# Designing a minibinder for a DUF1579 domain

A binder at this site must cover aromatic side chains on a sheet of strands while accommodating the polar groups around them. Burying nonpolar surface is generally favorable, but a polar group stripped of water needs a new partner. The target is a DUF1579 domain-containing protein from Saprospirales, and the binder has 63 residues.

Target sequence: MNQFTLLLGLLIVAASGSVYGQQAPCSGPEFRQFDFWVGEWDVYHSTADTIVGYNHIKNILNGCVIEENWTGGSGFLGKSFNTYNPVDSTWNQVWVDAGGSNYHFKGGFTDGRMLLKGETISRQNGQKVLFEMSYTPDPDAHTVRQVWKASRDEGASWNTIFDGVYKKRPTVDGGR

Starting binder: MTKEEKEEILKKLYKEGATLYDAYFILNLKFVGNLTDEVKKALKAIKDNFDNNEEVIKIVEKL

Modelled complex:
């Protein structure tokens, strides 16, 4: 009796296109670690009822960039671009504003928050200034708290540059 | 006081607070590399005015 064994291995479909490496750019879970910040926000000072600004945070460039569009309560303008770099597994931000600031940050999502660090050098005296910036989501309250601090003494003391609580802008048809 | 009068007063106070905070944020950013004693005094004065304005808002909201 001749055996005609059709090896089922010849019918194994190699999903080479979709499994082999044809993922969309910037699609891994690490690229979504800052998505909690996406939205249109009224931003309050952390201990106040006063809105101190409006922030429109967008996912752009097919998920490769989170873009910040800050408007202060009386019109001060700033922007940031935020990217995950899979080469070194870090999040990176550049902040720029209408006053000519240009500040850079690097860090990652850890312990339930985005924690970014940076530094700059005083042009007047060469002194190093350290930055620490955190974005802490509260999923139950649907808020984000952002704190930006600076140290001029190598981390011995810190001054607050910004401390705000983001609250989602209500969706309003027709009005107020 | 009418509801409309209260809302107009509050609108002015919130605008004042937002203006003070813009100035606070701008001054912090401008002098991040050169925080002199005079800049510290200005930052404190602006922040104190913002906090006082917030207390006025809380009072007016209850009227």
């Amino acid at each position: 009796m001749n055996q005609f064994t059709l090896l089922l291995g010849l019918l194994i479909v190699a999903a080479s296109g979709s499994v082999y490496g044809q993922q969309a750019p910037c699609s891994g879970p690490e690229f979504r670690q800052f998505d909690f910040w996406v939205g249109e926000w009224d931003v309050y000072h952390s201990t106040a009822d006063t809105i101190v600004g409006y922030n429109h945070i967008k996912n752009i460039l097919n998920g490769c960039v989170i873009e910040e569009n800050w408007t202060g309560g009386s019109g001060f303008l700033g922007k940031s671009f935020n990217t995950y770099n899979p080469v070194d597994s870090t999040w990176n931000q550049v902040w720029v504003d209408a006053g000519g600031s240009n500040y850079h940050f690097k860090g990652g999502f850890t312990d339930g928050r985005m924690l970014l660090k940076g530094e700059t050098i005083s042009r007047q005296n060469g002194q190093k200034v350290l930055f620490e910036m955190s974005y802490t989501p509260d999923p139950d309250a649907h808020t984000v708290r952002q704190v930006w601090k600076a140290s001029r003494d190598e981390g011995a003391s810190w001054n607050t540059i910004f401390d705000g609580v983001y609250k989602k802008r209500p969706t309003v048809d027709g009005g107020r | 006081m009418t509801k409309e009068e209260k809302e107009e007063i509050l609108k002015k106070l919130y605008k004042e607070g937002a203006t003070l905070y813009d100035a606070y944020f701008i001054l912090n950013l401008k002098f991040v590399g050169n925080l002199t004693d005079e800049v510290k005094k200005a930052l404190k004065a602006i922040k104190d005015n913002f906090d006082n304005n917030e207390e006025v808002i809380k009072i007016v909201e209850k009227l």

All structures and binding effects here are predicted by computation rather than measured in a laboratory. Each candidate is built from, and compared with, the best design so far.

## Candidate 1

What do T19->K, N34->D, K47->L and V56->I do to the starting binder?

Predicted affinity is higher, and all four carry forward. In the binder's loop, D34 stays against target Q124 but shifts its hydrogen bond from that residue to target S122, whose hydroxyl may suit a carboxylate. Binder K19 still touches target S74, L47 gives up target H45, and I56 makes no lasting contact. No substitution can be credited alone.

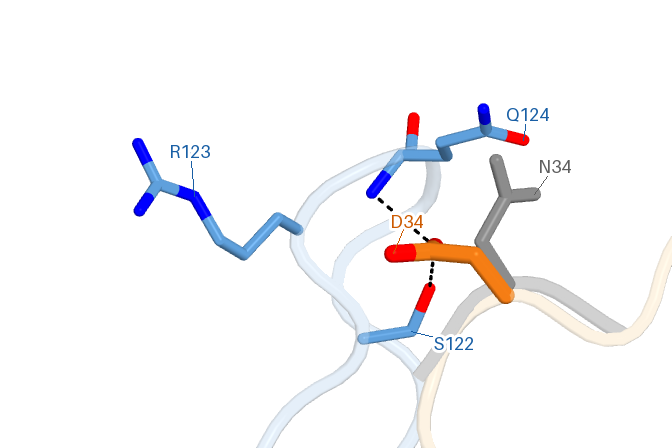
N34->D beside target S122, R123 and Q124, with the old side chain gray, the new one orange and target residues blue. Each close-up shows one of several predicted models, with close polar atoms joined by dashes; a bond that most other predictions lack is treated as absent in the text.

## Candidate 2

How does the design respond to Y21->T, I26->L and F50->Q?

Predicted affinity is far lower, and no reliable complex emerges. Binder Y21 previously lay against target H45, V52 and F162, binder F50 against target H45, A48 and T50, and binder I26 against target F76. Removing two rings plausibly strips away much of this packing.

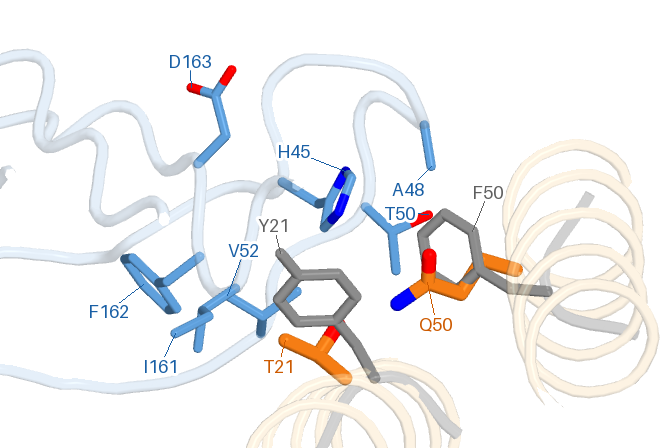
Y21->T and F50->Q near target H45, T50, V52 and F162.

## Candidate 3

What follows from D22->G with L35->F?

The result is much lower predicted affinity, with the binder's placement uncertain. Glycine lacks the carboxylate with which D22 hydrogen-bonds to target S74 and the F76 backbone. A ring at position 35, previously beside target R152, could also contribute.

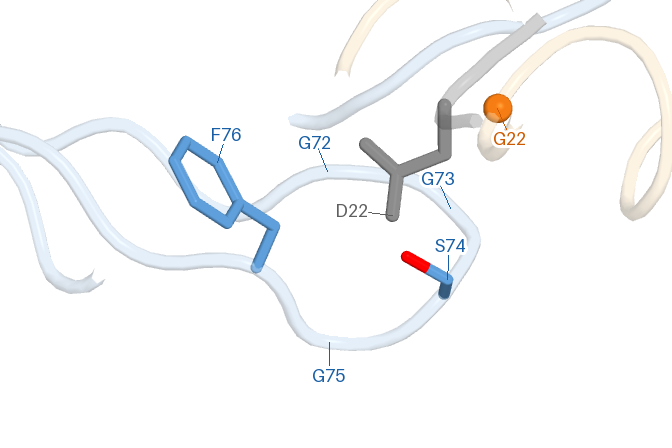
D22->G beside target G72 through F76.

## Candidate 4

Where do A18->V, K19->L and L29->Y take the design?

Predicted affinity falls steeply, and the new contacts cannot be assigned. Binder A18 and K19 had touched target G73 and S74, while L29 lay against target F76 and W148. Added bulk at 18 or 29 may crowd these surfaces.

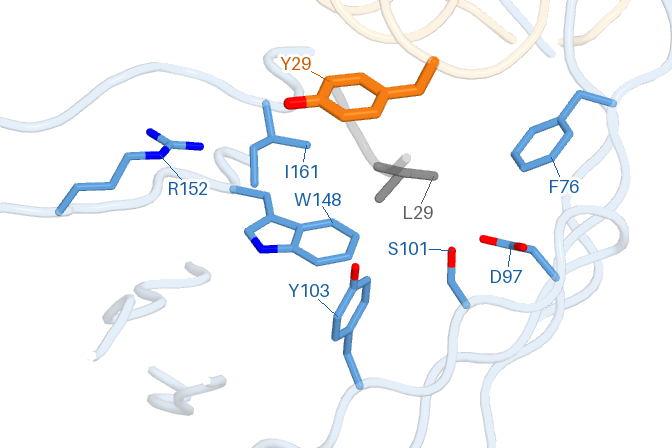
L29->Y laid onto the earlier pose, near target F76, Y103 and W148.

## Candidate 5

What happens with two new rings, D22->Y and L29->F?

Predicted affinity is far lower, without a dependable bound structure. Tyrosine replaces the compact hydrogen-bond acceptor beside target S74, and phenylalanine may fit less well than leucine against target F76 and W148.

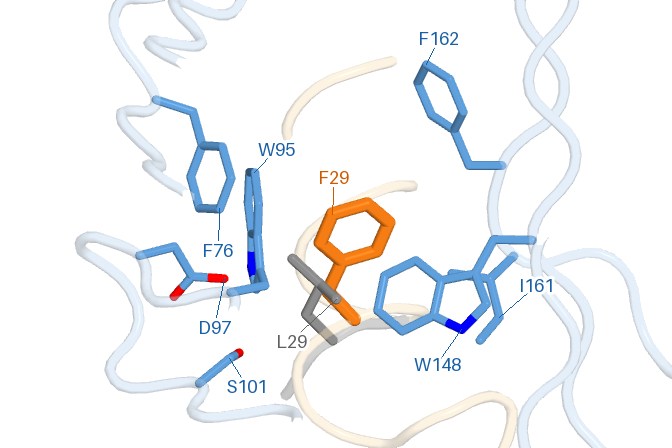
L29->F among target F76, W95 and W148.

## Candidate 6

How do D22->E, Y24->R, F25->L and G33->A fare?

They give much lower predicted affinity and no trustworthy placement. Binder F25 had contacted target W70, F76, W95, W148, I161 and F162, a hydrophobic patch that leucine may underfill. However, position 22 also changes, as do the binder residues that hydrogen-bond to target T160 and S122, so the cause is unresolved.

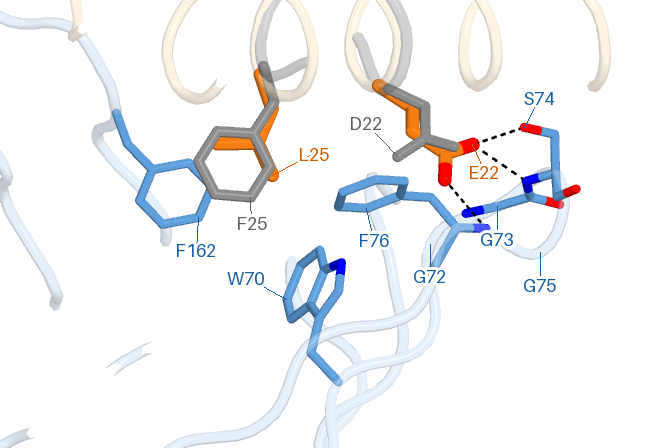
D22->E and F25->L near target W70, S74, F76 and F162.

## Candidate 7

What is the effect of D22->L and D34->S?

Predicted affinity drops sharply, and the binding geometry is uncertain. Leucine resembles aspartate in shape, but its side chain cannot hydrogen-bond to target S74 or the F76 backbone. Serine at 34 may also reach target S122 less readily.

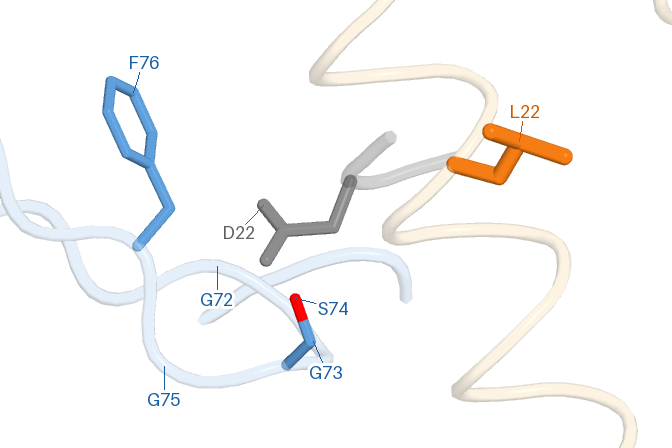
D22->L laid onto the earlier pose, beside target G72 through F76.

## Candidate 8

What comes of pairing D22->E with K40->W?

Predicted affinity is higher, and both substitutions are kept. One methylene longer than aspartate, E22 hydrogen-bonds to the target backbone from G73 through F76 and adds packing against F76. Its reach probably helps the carboxylate meet these backbone NH groups. On the binder's second helix, W40 touches target N159, where lysine had no regular partner. Either change could supply the gain.

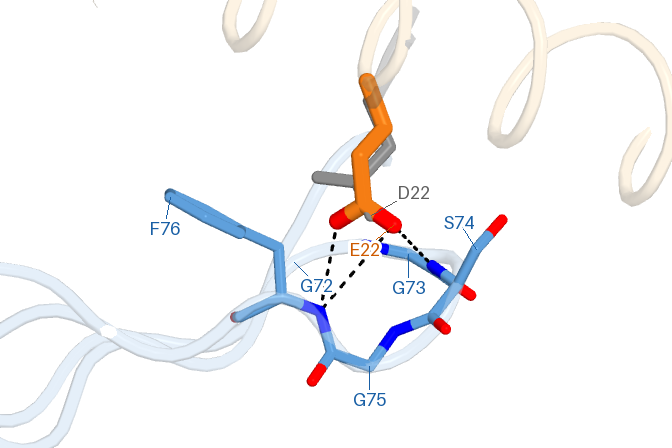
D22->E beside target G72 through F76.

## Candidate 9

How do E22->D, L35->I and F50->I compare?

Predicted affinity is far lower. Binder D22 loses its packing and hydrogen bond with target F76. Binder I35 retains a backbone hydrogen bond to target R152 but no longer rests against it, and I50 loses target H45 and T50. These conservative substitutions thin the interface in three places.

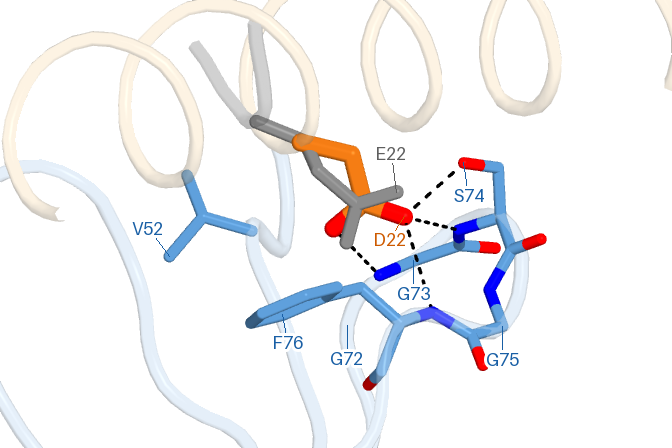
E22->D near target V52 and G72 through F76.

## Candidate 10

What do G17->S, E22->D, N28->R and L29->H produce?

They produce much lower predicted affinity. Binder S17 settles against target T50, R28 spreads onto target W148 and F162, and H29 hydrogen-bonds to target W95. Meanwhile, position 22 loses its bonds to the target backbone and binder F25 leaves target W148. The added contacts apparently do not compensate.

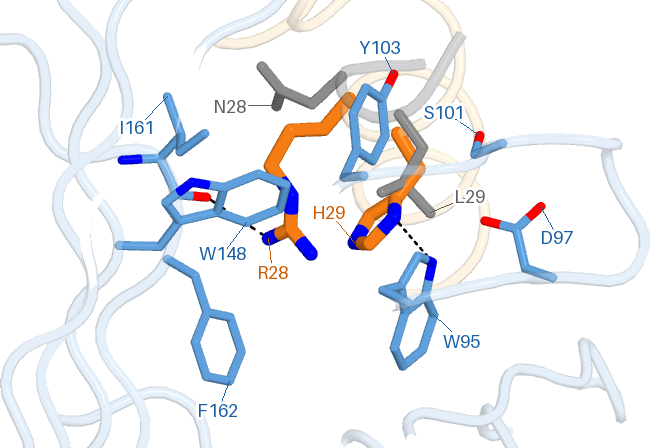
L29->H and N28->R near target W95, W148, I161 and F162.

## Candidate 11

What changes with Y21->Q, E22->Y, N28->I and D34->L?

Predicted affinity is lower, and the binder sits differently. Binder Q21 loses target V52 and F162, while Y22 leaves the target's glycine-rich stretch for H45. Binder I28 adds target N159, and L34 trades polar bonds with target R123 and Q124 for packing against Y103, S122 and F131. The altered pose makes individual effects hard to separate.

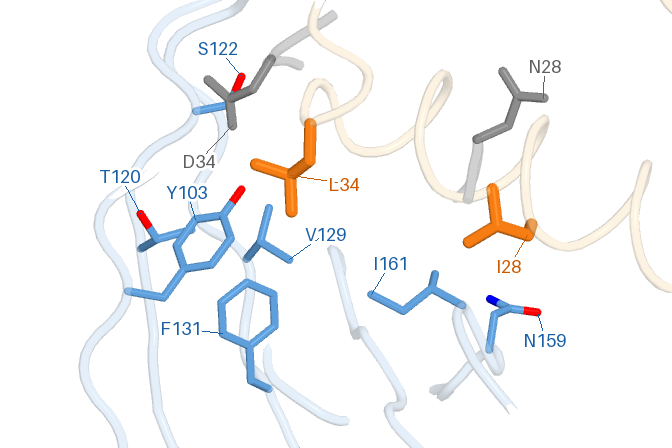
D34->L and N28->I near target Y103, F131 and I161, with the old binder laid onto the new pose.

## Candidate 12

Which way do Y21->L, Y24->T, V32->M and W40->N move the prediction?

Predicted affinity is far lower, with no convincing bound arrangement. Three aromatic residues disappear, whose target partners included H45, T160 and N159. Flexible methionine also replaces compact valine against target Y103, F131 and I161. Lost aromatic surface is one plausible cause.

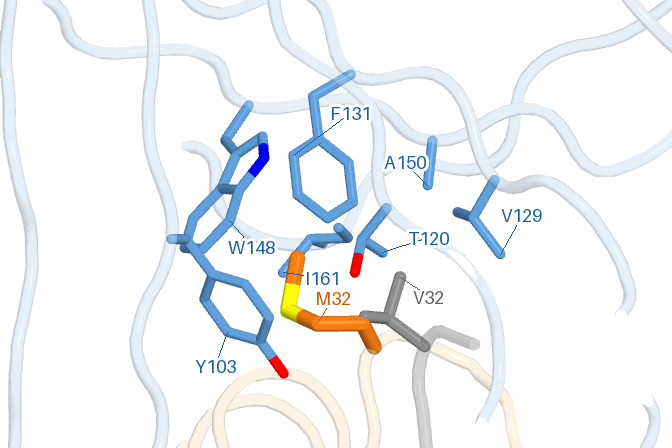
V32->M near target Y103, F131 and I161.

## Candidate 13

What results from A18->D, Y21->F and D37->E?

Predicted affinity falls a long way. Binder F21 preserves the ring's packing but lacks the hydroxyl that bonded to the backbone of target D163. Binder D18 gains a salt bridge with target R176, yet F25 loses target W148 and I161, and E37 remains unengaged. A new ion pair may be poor compensation for disturbed central packing.

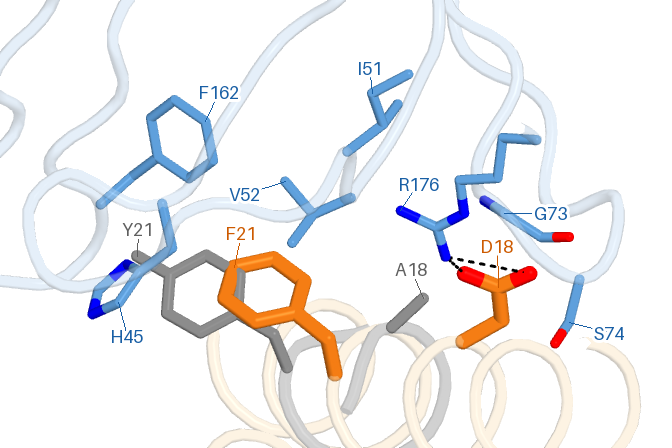
Y21->F and A18->D near target H45, G73, F162 and R176.

## Candidate 14

How does the combination of Y14->H, N28->H and L35->E perform?

Predicted affinity is higher, and all three join the best design so far. Binder H14 replaces packing against target T50 with a hydrogen bond. Binder H28 keeps target I161 and adds a bond to the T160 backbone, while E35 forms a salt bridge with target R152, which leucine's side chain only lay against. Together, these polar matches seem to outweigh lost contacts with target F76 and Y103.

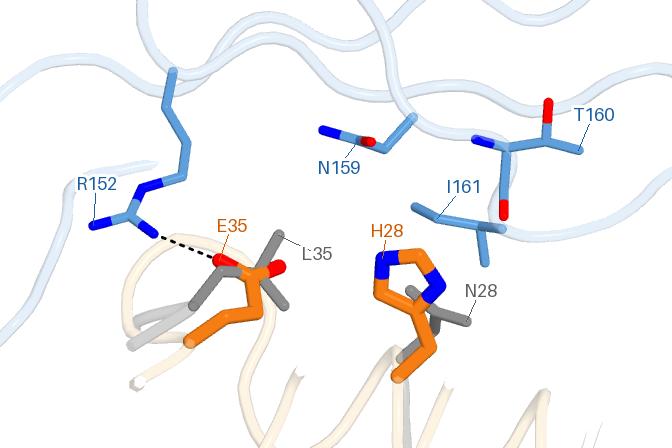
N28->H and L35->E near target R152, T160 and I161.

## Candidate 15

What happens with K19->H, I26->W, L29->S and V32->W?

Much lower predicted affinity follows. Binder S29 leaves target W148 and I161 for polar partners including D97, and W32 moves from target F131 toward S101 through Y103. Binder W26 adds target A98 and G99, while H19 remains marginal. Binder F25 also loses target W148, suggesting that the hydrophobic center is less well covered.

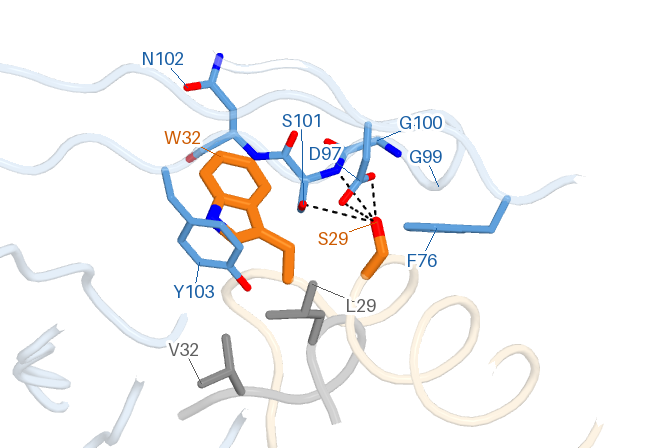
L29->S and V32->W near target F76, D97 and Y103.

## Candidate 16

Where do H14->Y, K19->Y, K30->N and G33->Y lead?

They lead to far lower predicted affinity. All three tyrosines add packing, while N30 only grazes the target. However, position 14 loses its hydrogen bond to target T50. With Y33 against target S122 and R123, neighboring binder D34 loses its hydrogen bonds to both. Glycine may leave the room that D34 needs.

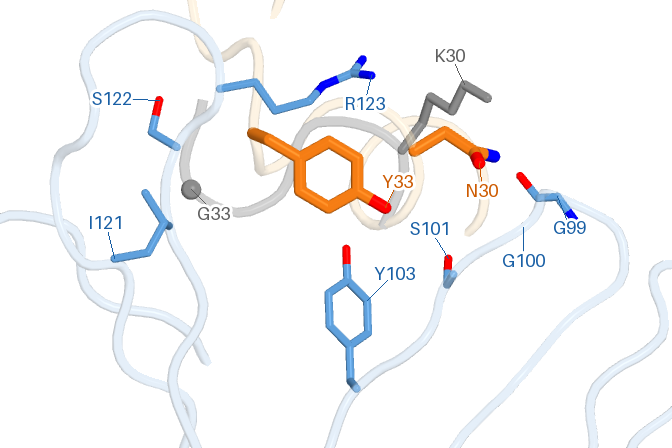
G33->Y and K30->N near target S101, Y103, S122 and R123, with the old binder laid onto the new pose.

## Candidate 17

What do E22->G, E54->M and I57->M do?

Predicted affinity is lower. Glycine gives up the whole network with target G72 through F76. Binder M54 keeps target A48 but loses the hydrogen bond to target T50, which position 57 still only brushes. The missing polar bonds probably account for the decline.

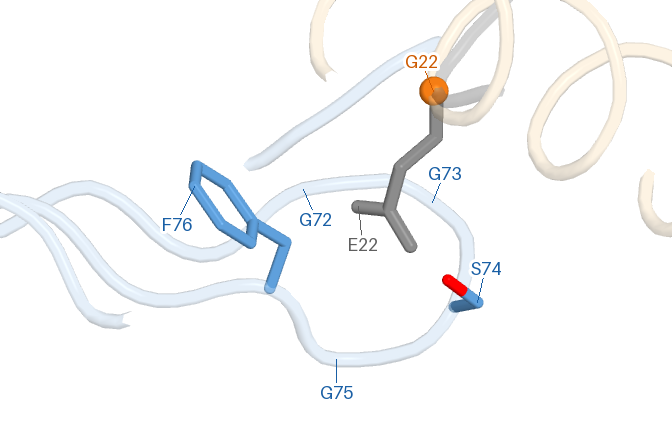
E22->G beside target G72 through F76.

## Candidate 18

How do K19->T, E22->D, W40->K and L47->K, all returns to starting residues, fare?

Predicted affinity is far lower. Binder D22 keeps the hydrogen bonds but stops packing against target F76, K40 loses target N159, and T19 and K47 hardly reach the target. Elsewhere, binder Y21 and Y24 lose their bonds to the target backbone, and F25 loses target W148. These scattered losses suggest a subtly altered seating of the first helix.

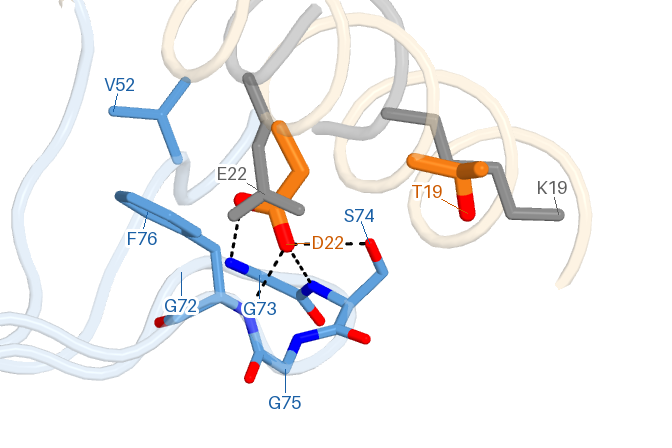
E22->D and K19->T near target V52 and G72 through F76.

## What this target wants from a binder

The best design overall is candidate 14, which also carries the substitutions of candidates 1 and 8. Its predicted affinity is far higher than the starting binder's, and its interface is modelled with confidence.

Final binder: MTKEEKEEILKKLHKEGAKLYEAYFILHLKFVGDETDEVWKALKAILDNFDNNEEIIKIVEKL

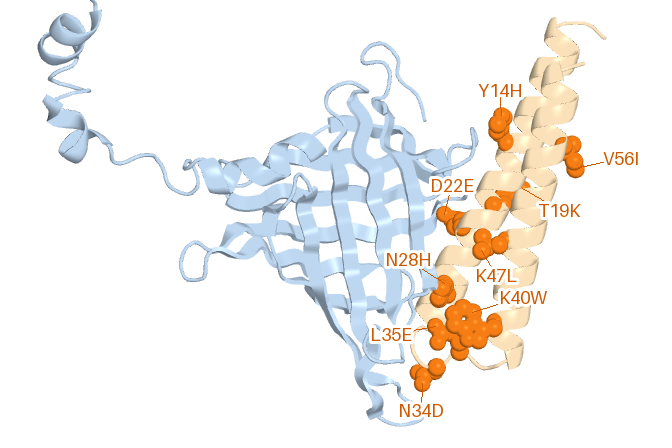
The final complex, with the target pale blue, the binder pale orange and side chains that differ from the start as orange spheres.

The predictions favor a first helix that covers the target's hydrophobic patch. Binder F25 meets target F76, W95, W148, I161 and F162, flanked by aliphatic residues at 26 and 29. Binder Y21 supplies both a ring for packing and a hydroxyl for the backbone of target D163. Position 22 favors a carboxylate facing target G73 through F76, preferably glutamate when accompanied by W40.

Around this center, the predictions favor matched polar groups: histidines at 14 and 28 for target T50 and T160, aspartate at 34 for target S122 through Q124, and glutamates at 35 and 54 for target R152 and T50.

They disfavor combinations that remove rings at binder positions 21, 25 or 50, enlarge 18 or 33, put aromatic or polar residues at 29, or discard the carboxylate at 22. Because every candidate changes several residues, each positional preference remains an inference.